Shaping an antibody Fv against a Prochlorococcus DUF2949 protein

The surface this binder covers is a mostly helical patch of a DUF2949 domain-containing protein from Prochlorococcus, where hydrophobic side chains lie among lysines and small polar residues. The binder is an antibody Fv with a heavy chain (HC) and a light chain (LC).

Target sequence: MINTINSINPPSTELCNFIIDNLGISQGALELGIKRSCLENSPLPIVMWSYGLITLSQLKIILLWLKNN

Starting design: VH: EVQLVQSGAEVKKPGASVKVSCKASGYTFTDYDIHWVRQAPGQGLEWIGGILLLFDVTVYRRKFQGRVTMTADTSTSTVYMELSSLRSEDTAVYYCARALFLGGFDVWGQGTLVTVSS VL: DVQVTQSPSSLSASVGDRVTITCRSSQSIQEPFGINILSWYLHKPGKAPQLLIYEASNRASGVPDRFSGSGSGTDFTLTISSLQPEDFATYYCMQIGVESNTFGQGTKVEIK

Predicted complex (target, then binder):
């Protein structure tokens, strides 16, 4: 749960698909988030929130999905 | 029965720090976020940040990043907000509030007046 | 910057009046699953804010049915169908934006 949130290795295909399919996030925003996650060595959802690419509620939905998967 | 009870009023000088506590009761503490909101005299409500206890994640409004720290003690069901490098414009009533999962602050603490003056 | 603007900034009204307050965001806030993440609060001096409406249209527990919320996208409305003496207060909307959990500037409802 906490360790999953702090994972720095490339985000899973499943997570990326969840974000695109369920949150209305553009492919471009996702790609920017992935790039920043890798450069900053920080978890994808946290980075996307910090760059204004997702809202707080979207962040919480992603975090809940990660906790349950 | 759900309550948030905050620590008492504080008077501080510019440059100091303040730490406000918010003790929760009547519900499962770690199931809900706790957020902090302030109101300066004559101003509206301003969101500071929150601690997402279910995920052990803190989020801060960008303007407070670097000056605010939010922590929790699950053994006492208490959240703390510490604001450093205080300025006169930080004079406000500070509230903690519990949030529903998708927003909506449904339970609020009574407020803590923090006064910053020379 | 995401802007959240309430209209009007203040109004004067009498008991029994219908009051309408709007909240406008510079960005659409309709979230995944079709949920509108917007809430409305009542705030009186010396008291903590009180949640009235969450998810744009759901009344919080204990809130009288004269309060209703509607809207989607960038435009949301709080309606008080018949203003009561205890309803003279400042009202705030709160929306999710770039800075997360952004309050409108408030609408003060005063007795005429």
């Amino acid at each position: 749960m906490i360790n999953t949130i702090n994972s720095i290795n490339p985000p899973s295909t499943e997570l990326c698909n969840f974000i695109i399919d369920n949150l209305g996030i553009s492919q471009g925003a996702l790609e920017l988030g992935i790039k920043r996650s890798c450069l900053e060595n920080s978890p994808l959802p946290i980075v996307m929130w910090s760059y204004g690419l997702i809202t707080l509620s979207q962040l919480k939905i992603i975090l809940l999905w990660l906790k349950n998967n | 029965e759900v309550q948030l009870v905050q620590s008492g009023a504080e008077v501080k000088k510019p440059g100091a720090s303040v730490k406000v506590s918010c003790k929760a009761s009547g519900y499962t503490f770690t199931d809900y976020d706790i957020h902090w909101v302030r109101q300066a005299p004559g101003q509206g409500l301003e969101w500071i940040g929150g601690i997402l206890l279910l995920f052990d994640v803190t989020v801060y409004r960008r303007k407070f990043q670097g000056r605010v720290t939010m922590t929790a003690d699950t053994s006492t069901s208490t959240v703390y907000m510490e604001l450093s490098s205080l300025r006169s414009e930080d004079t406000a009533v500070y509230y903690c509030a519990r949030a529903l999962f998708l927003g909506g602050f449904d339970v609020w603490g009574q407020g803590t007046l923090v006064t910053v003056s020379s | 910057d995401v802007q959240v603007t309430q209209s009007p900034s203040s109004l004067s009204a009498s008991v029994g009046d219908r009051v309408t307050i709007t909240c406008r965001s510079s960005q659409s806030i309709q979230e995944p699953f079709g949920i509108n993440i917007l809430s409305w609060y009542l705030h009186k001096p010396g008291k903590a804010p009180q949640l009235l409406i969450y998810e744009a249209s759901n009344r919080a527990s204990g809130v009288p049915d004269r309060f209703s919320g509607s809207g989607s996208g960038t435009d949301f409305t709080l309606t008080i169908s018949s203003l009561q003496p205890e309803d003279f207060a400042t009202y705030y909307c709160m929306q999710i934006g770039v800075e997360s959990n952004t309050f409108g500037q408030g609408t003060k409802v005063e007795i005429k």

Residues are numbered sequentially along each chain, not by an antibody scheme. All structures and outcomes here come from computer models of the interface, not from measurements.

At the start, HC D33 forms a salt bridge with target K60, and hydrophobic HC residues rest against target W49 and the helix from L56 to K67. The first LC loop meets target L23, T55, Q58 and I61. Each variant makes one substitution in the current lead, the best design so far, and is compared with it.

What does LC S100G do in CDR-L3? It improves predicted binding and is carried forward. Serine has no steady contact, and glycine only grazes target W49 and L56. The gains lie nearby: LC G97 makes a backbone-to-backbone hydrogen bond with target L56, framework residue HC W47 packs against that leucine, and LC I96 meets target S57. Removing the side chain probably lets the loop settle closer.

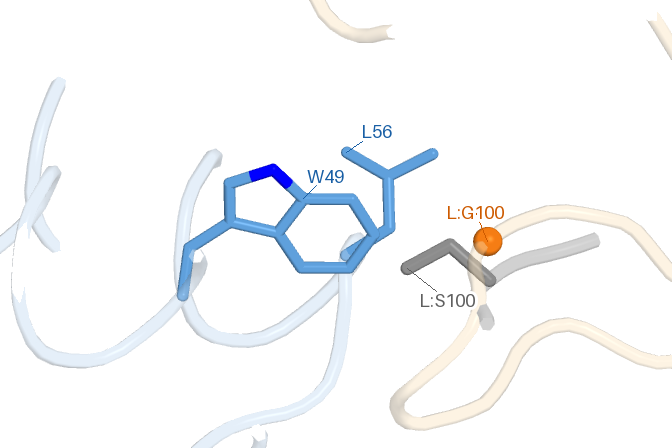
LC S100G is shown with the old side chain in gray, the new residue in orange, and target W49 and L56 in blue. Only one of the repeated predictions is pictured each time, with dashes for its possible hydrogen bonds; the discussion ignores those that don't recur across predictions.

How does LC I37Y fare in CDR-L1? Predicted binding is greatly reduced. Isoleucine just brushes target S57, while the tyrosine variant cannot be placed on the target with confidence. The ring may be too bulky for this spot, though there are no reliable contacts to confirm it.

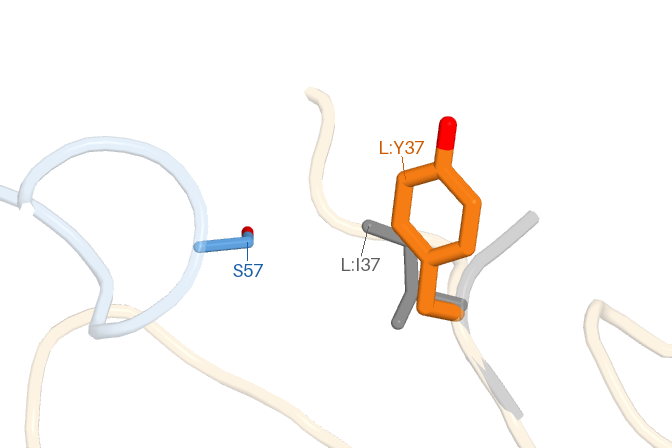
LC I37Y is shown beside target S57, with the variant laid onto the current lead's pose.

What about a larger aromatic in the same loop, LC F33W? Predicted binding is improved, and this variant becomes the current lead. Phenylalanine lies against target N22 and I61, yet tryptophan holds no steady contact in this model, so the contacts do not explain the gain.

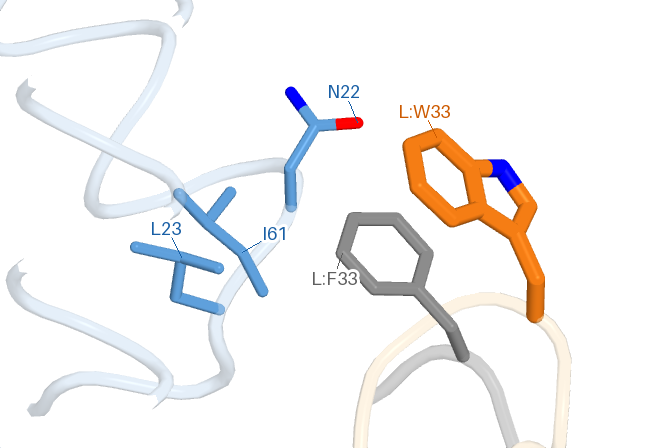
LC F33W is shown with target N22, L23 and I61.

What follows from HC F101V in CDR-H3? The substitution sharply reduces predicted binding. Phenylalanine spans target K60, I61 and L64, and its backbone hydrogen-bonds to the lysine. Valine keeps that bond and the lysine packing but loses I61 and L64, suggesting that the ring's reach across the helix matters.

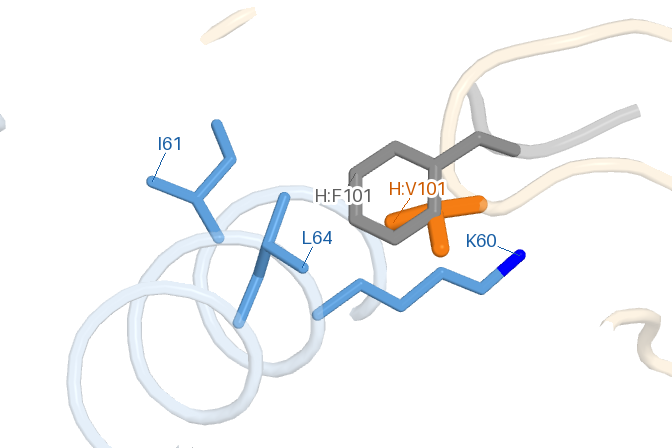
HC F101V is shown with target K60, I61 and L64.

Where does LC P32S in CDR-L1 leave the design? Predicted binding is about unchanged, and proline stays. Proline rests on target L23 and I61. Serine keeps L23, gives up I61 and hydrogen-bonds to the backbone of target N22 and L23, so the polar gain may roughly offset the lost packing.

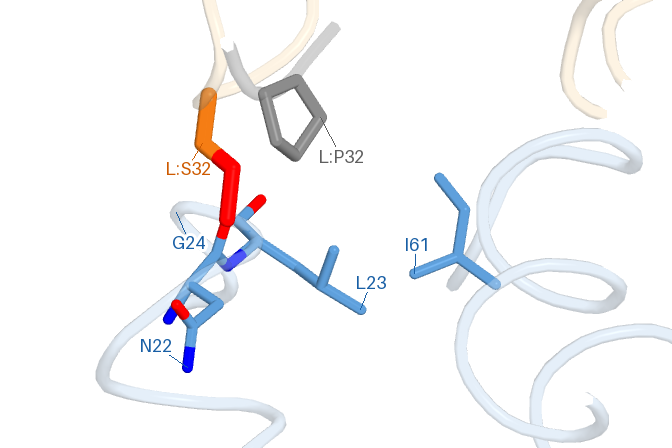
LC P32S is shown with target N22, L23, G24 and I61.

What happens when HC F55Y adds a hydroxyl in CDR-H2? Predicted binding is reduced. Either ring lies against target L63, L64 and K67, but elsewhere LC P32 loses its contact with target L23. That loss may contribute, as may the cost of bringing a polar group to a largely hydrophobic surface.

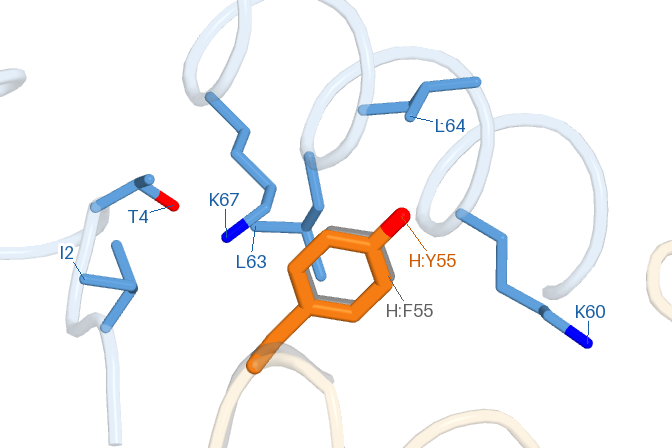
HC F55Y is shown with target residues including L63, L64 and K67.

And next door, what does HC L54R do? It reduces predicted binding severely. Leucine packs against target K67, whose long hydrocarbon stem can support a nonpolar partner. With arginine the model finds no dependable binding arrangement, plausibly because a positive charge now faces the lysine's own.

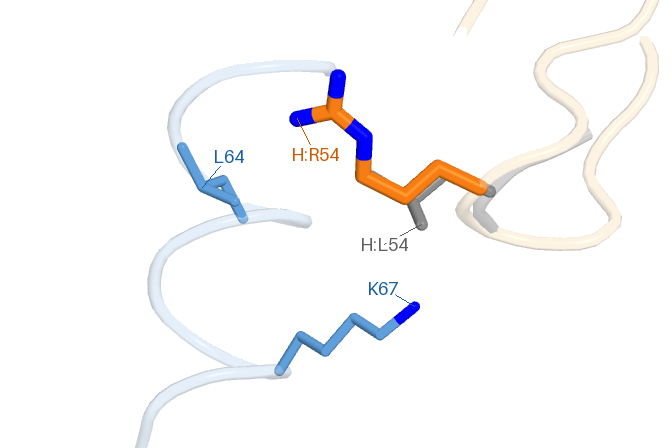
HC L54R is shown with target L64 and K67.

How does CDR-L1 respond to LC E31S? Predicted binding is reduced. In the current lead, glutamate lightly touches target T55 and S57, whereas serine makes no lasting contact. The shorter side chain probably cannot reach these hydroxyl-bearing residues, which are natural partners for a carboxylate.

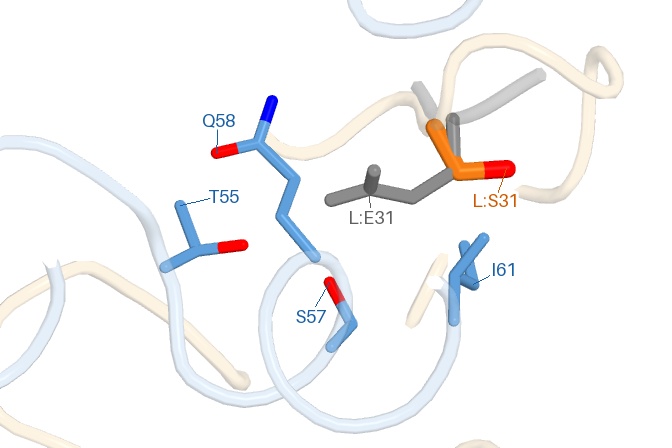
LC E31S is shown with target T55, S57, Q58 and I61.

What if HC F55M exchanges the CDR-H2 ring for a flexible chain? The result is a large reduction in predicted binding. Methionine still meets target L63 and L64 but drops the contact with K67. Taken with the tyrosine variant, this suggests a preference for a broad, flat and wholly nonpolar side chain.

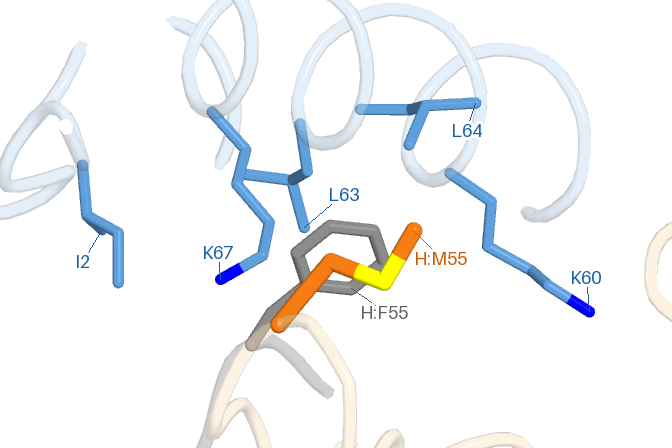
HC F55M is shown with target I2, K60, L63, L64 and K67.

What comes of HC L102Y in CDR-H3? Predicted binding improves, and the tyrosine joins the current lead. Both residues pack against target I61, so no new partner accounts for the difference. The ring may simply cover that isoleucine better.

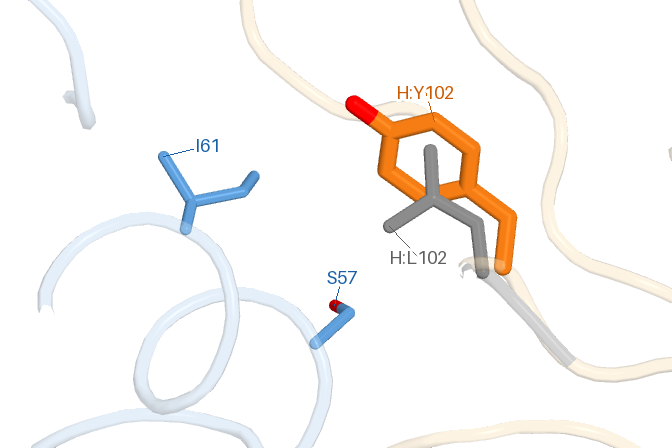
HC L102Y is shown with target S57 and I61.

How does a smaller side chain in CDR-H2, HC V59A, perform? It reduces predicted binding. Valine touches both target W49 and L56, while alanine reaches only the tryptophan. The missing methyl groups likely leave part of this hydrophobic patch uncovered.

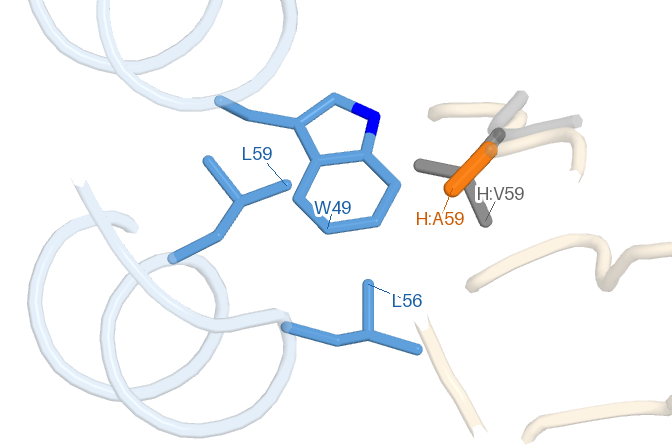
HC V59A is shown with target W49, L56 and L59.

What does an acid in CDR-H3, HC A99E, bring? Predicted binding is strongly reduced. Alanine has no steady target contact. Glutamate forms a salt bridge with target K60, but HC F101 comes away from target I61. Since HC D33 already pairs with that lysine, another acid may crowd the site and cost more in packing and lost hydration than it returns.

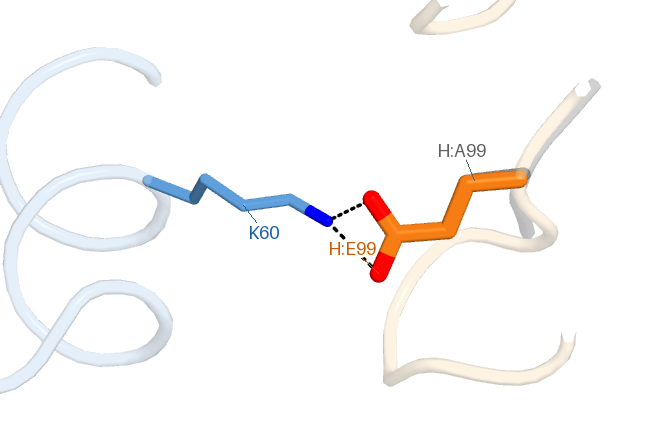
HC A99E is shown with target K60.

What is the effect of LC N101Y in CDR-L3? Predicted binding is essentially unchanged, so asparagine remains. Asparagine skims target L56, and tyrosine packs against it more fully. The added contact brings no clear benefit, perhaps because this leucine is already well covered.

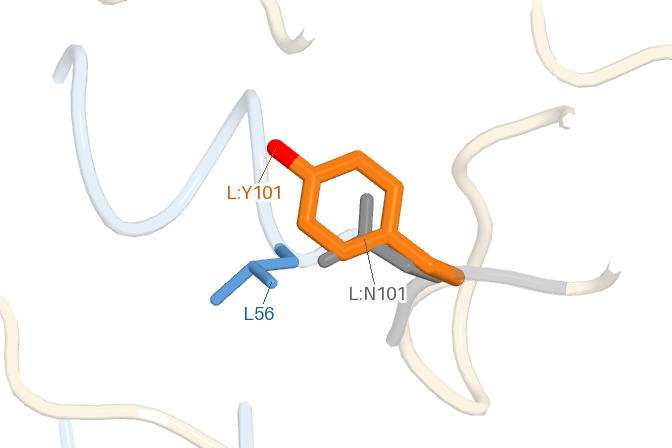
LC N101Y is shown with target L56.

Back in CDR-L1, what does LC I37L do? It leaves predicted binding about the same and is not kept. Leucine turns isoleucine's light touch on target S57 into firmer packing, but a hydrocarbon probably gains little from a small polar partner.

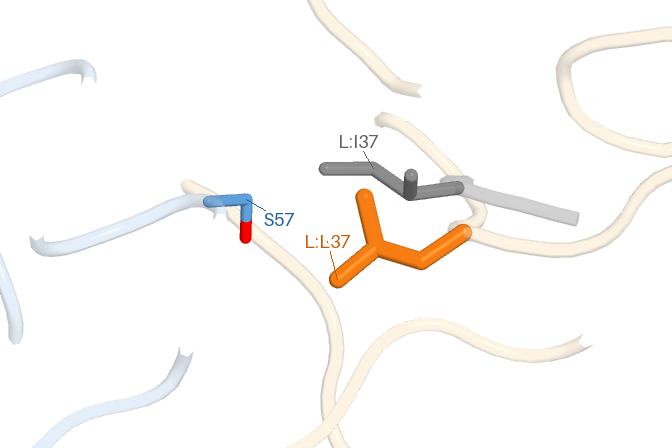
LC I37L is shown with target S57.

How about a polar residue there, LC I37N? Predicted binding is again roughly unchanged, and isoleucine stays. Asparagine replaces the glancing contact with a hydrogen bond to target S57. However, LC E31 loses its own bond to that serine, and HC L52 loses its packing against target K60, so the changes appear to cancel.

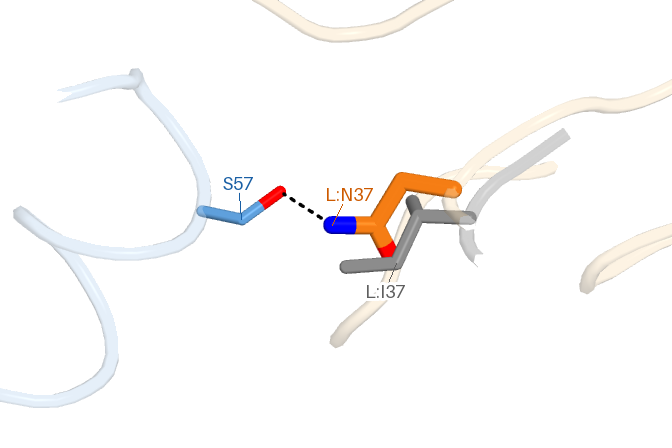
LC I37N is shown with target S57.

What happens with HC D33K in CDR-H1? Predicted binding is greatly reduced. Aspartate makes the salt bridge with target K60, and the lysine variant yields no trustworthy model of the complex. The likely cause is that an attraction between opposite charges becomes a repulsion.

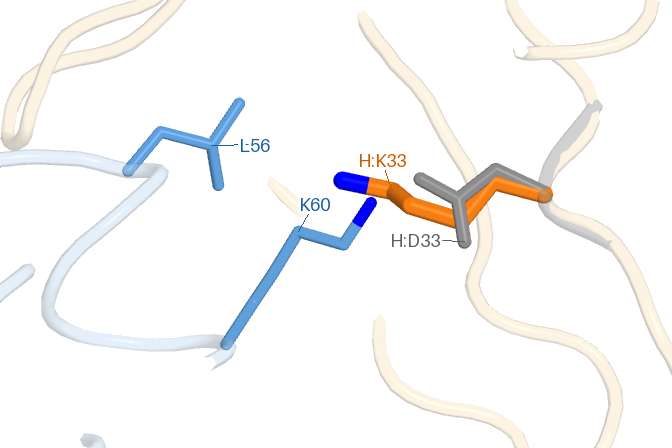
HC D33K is shown with target L56 and K60, with the variant laid onto the current lead's pose.

The best design overall carries LC S100G, LC F33W and HC L102Y. Its predicted binding is greatly improved over the start, and its interface is modelled with moderate confidence.

Final design: VH: EVQLVQSGAEVKKPGASVKVSCKASGYTFTDYDIHWVRQAPGQGLEWIGGILLLFDVTVYRRKFQGRVTMTADTSTSTVYMELSSLRSEDTAVYYCARALFYGGFDVWGQGTLVTVSS VL: DVQVTQSPSSLSASVGDRVTITCRSSQSIQEPWGINILSWYLHKPGKAPQLLIYEASNRASGVPDRFSGSGSGTDFTLTISSLQPEDFATYYCMQIGVEGNTFGQGTKVEIK

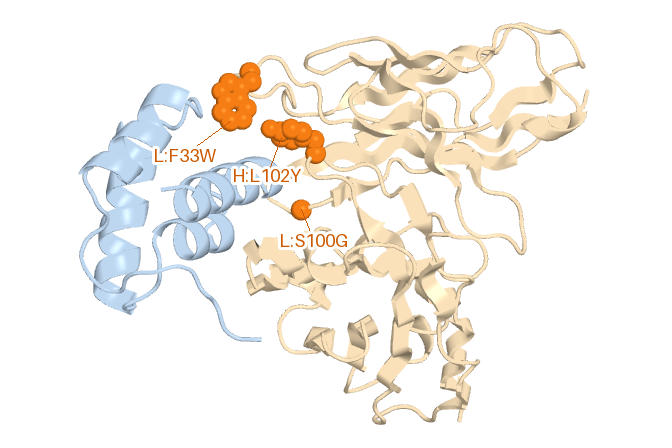
The whole final complex is shown with the target in pale blue, the binder in pale orange and the side chains that differ from the start as orange spheres.

What, then, does this target want from a binder? The predictions favor hydrophobic cover along the target helix from L56 to K67, built around the acid HC D33 paired with target K60. They favor phenylalanine at HC 101, across target K60, I61 and L64, and at HC 55, against target L63, L64 and K67. Aliphatic side chains complete the cover, with HC L54 on target K67 and HC V59 on target W49 and L56. Large aromatics are preferred at HC 102 and LC 33, both of which rest on target I61 in the final model.

Near target T55, L56 and S57, the predictions favor glycine at LC 100, which seems to let the CDR-L3 backbone bond to the target, and glutamate at LC 31, within reach of the target's hydroxyls. LC 37 accepts the medium-sized isoleucine, leucine and asparagine about equally, while LC 32 tolerates serine and LC 101 tyrosine.

The models argue against positive charges facing target K60 or K67, an extra acid at HC 99, tyrosine at LC 37 or HC 55, and trimming the hydrophobic side chains at HC 55, 59 or 101. A new hydrogen bond or salt bridge does not by itself improve predicted binding, so weigh each against the contacts it displaces.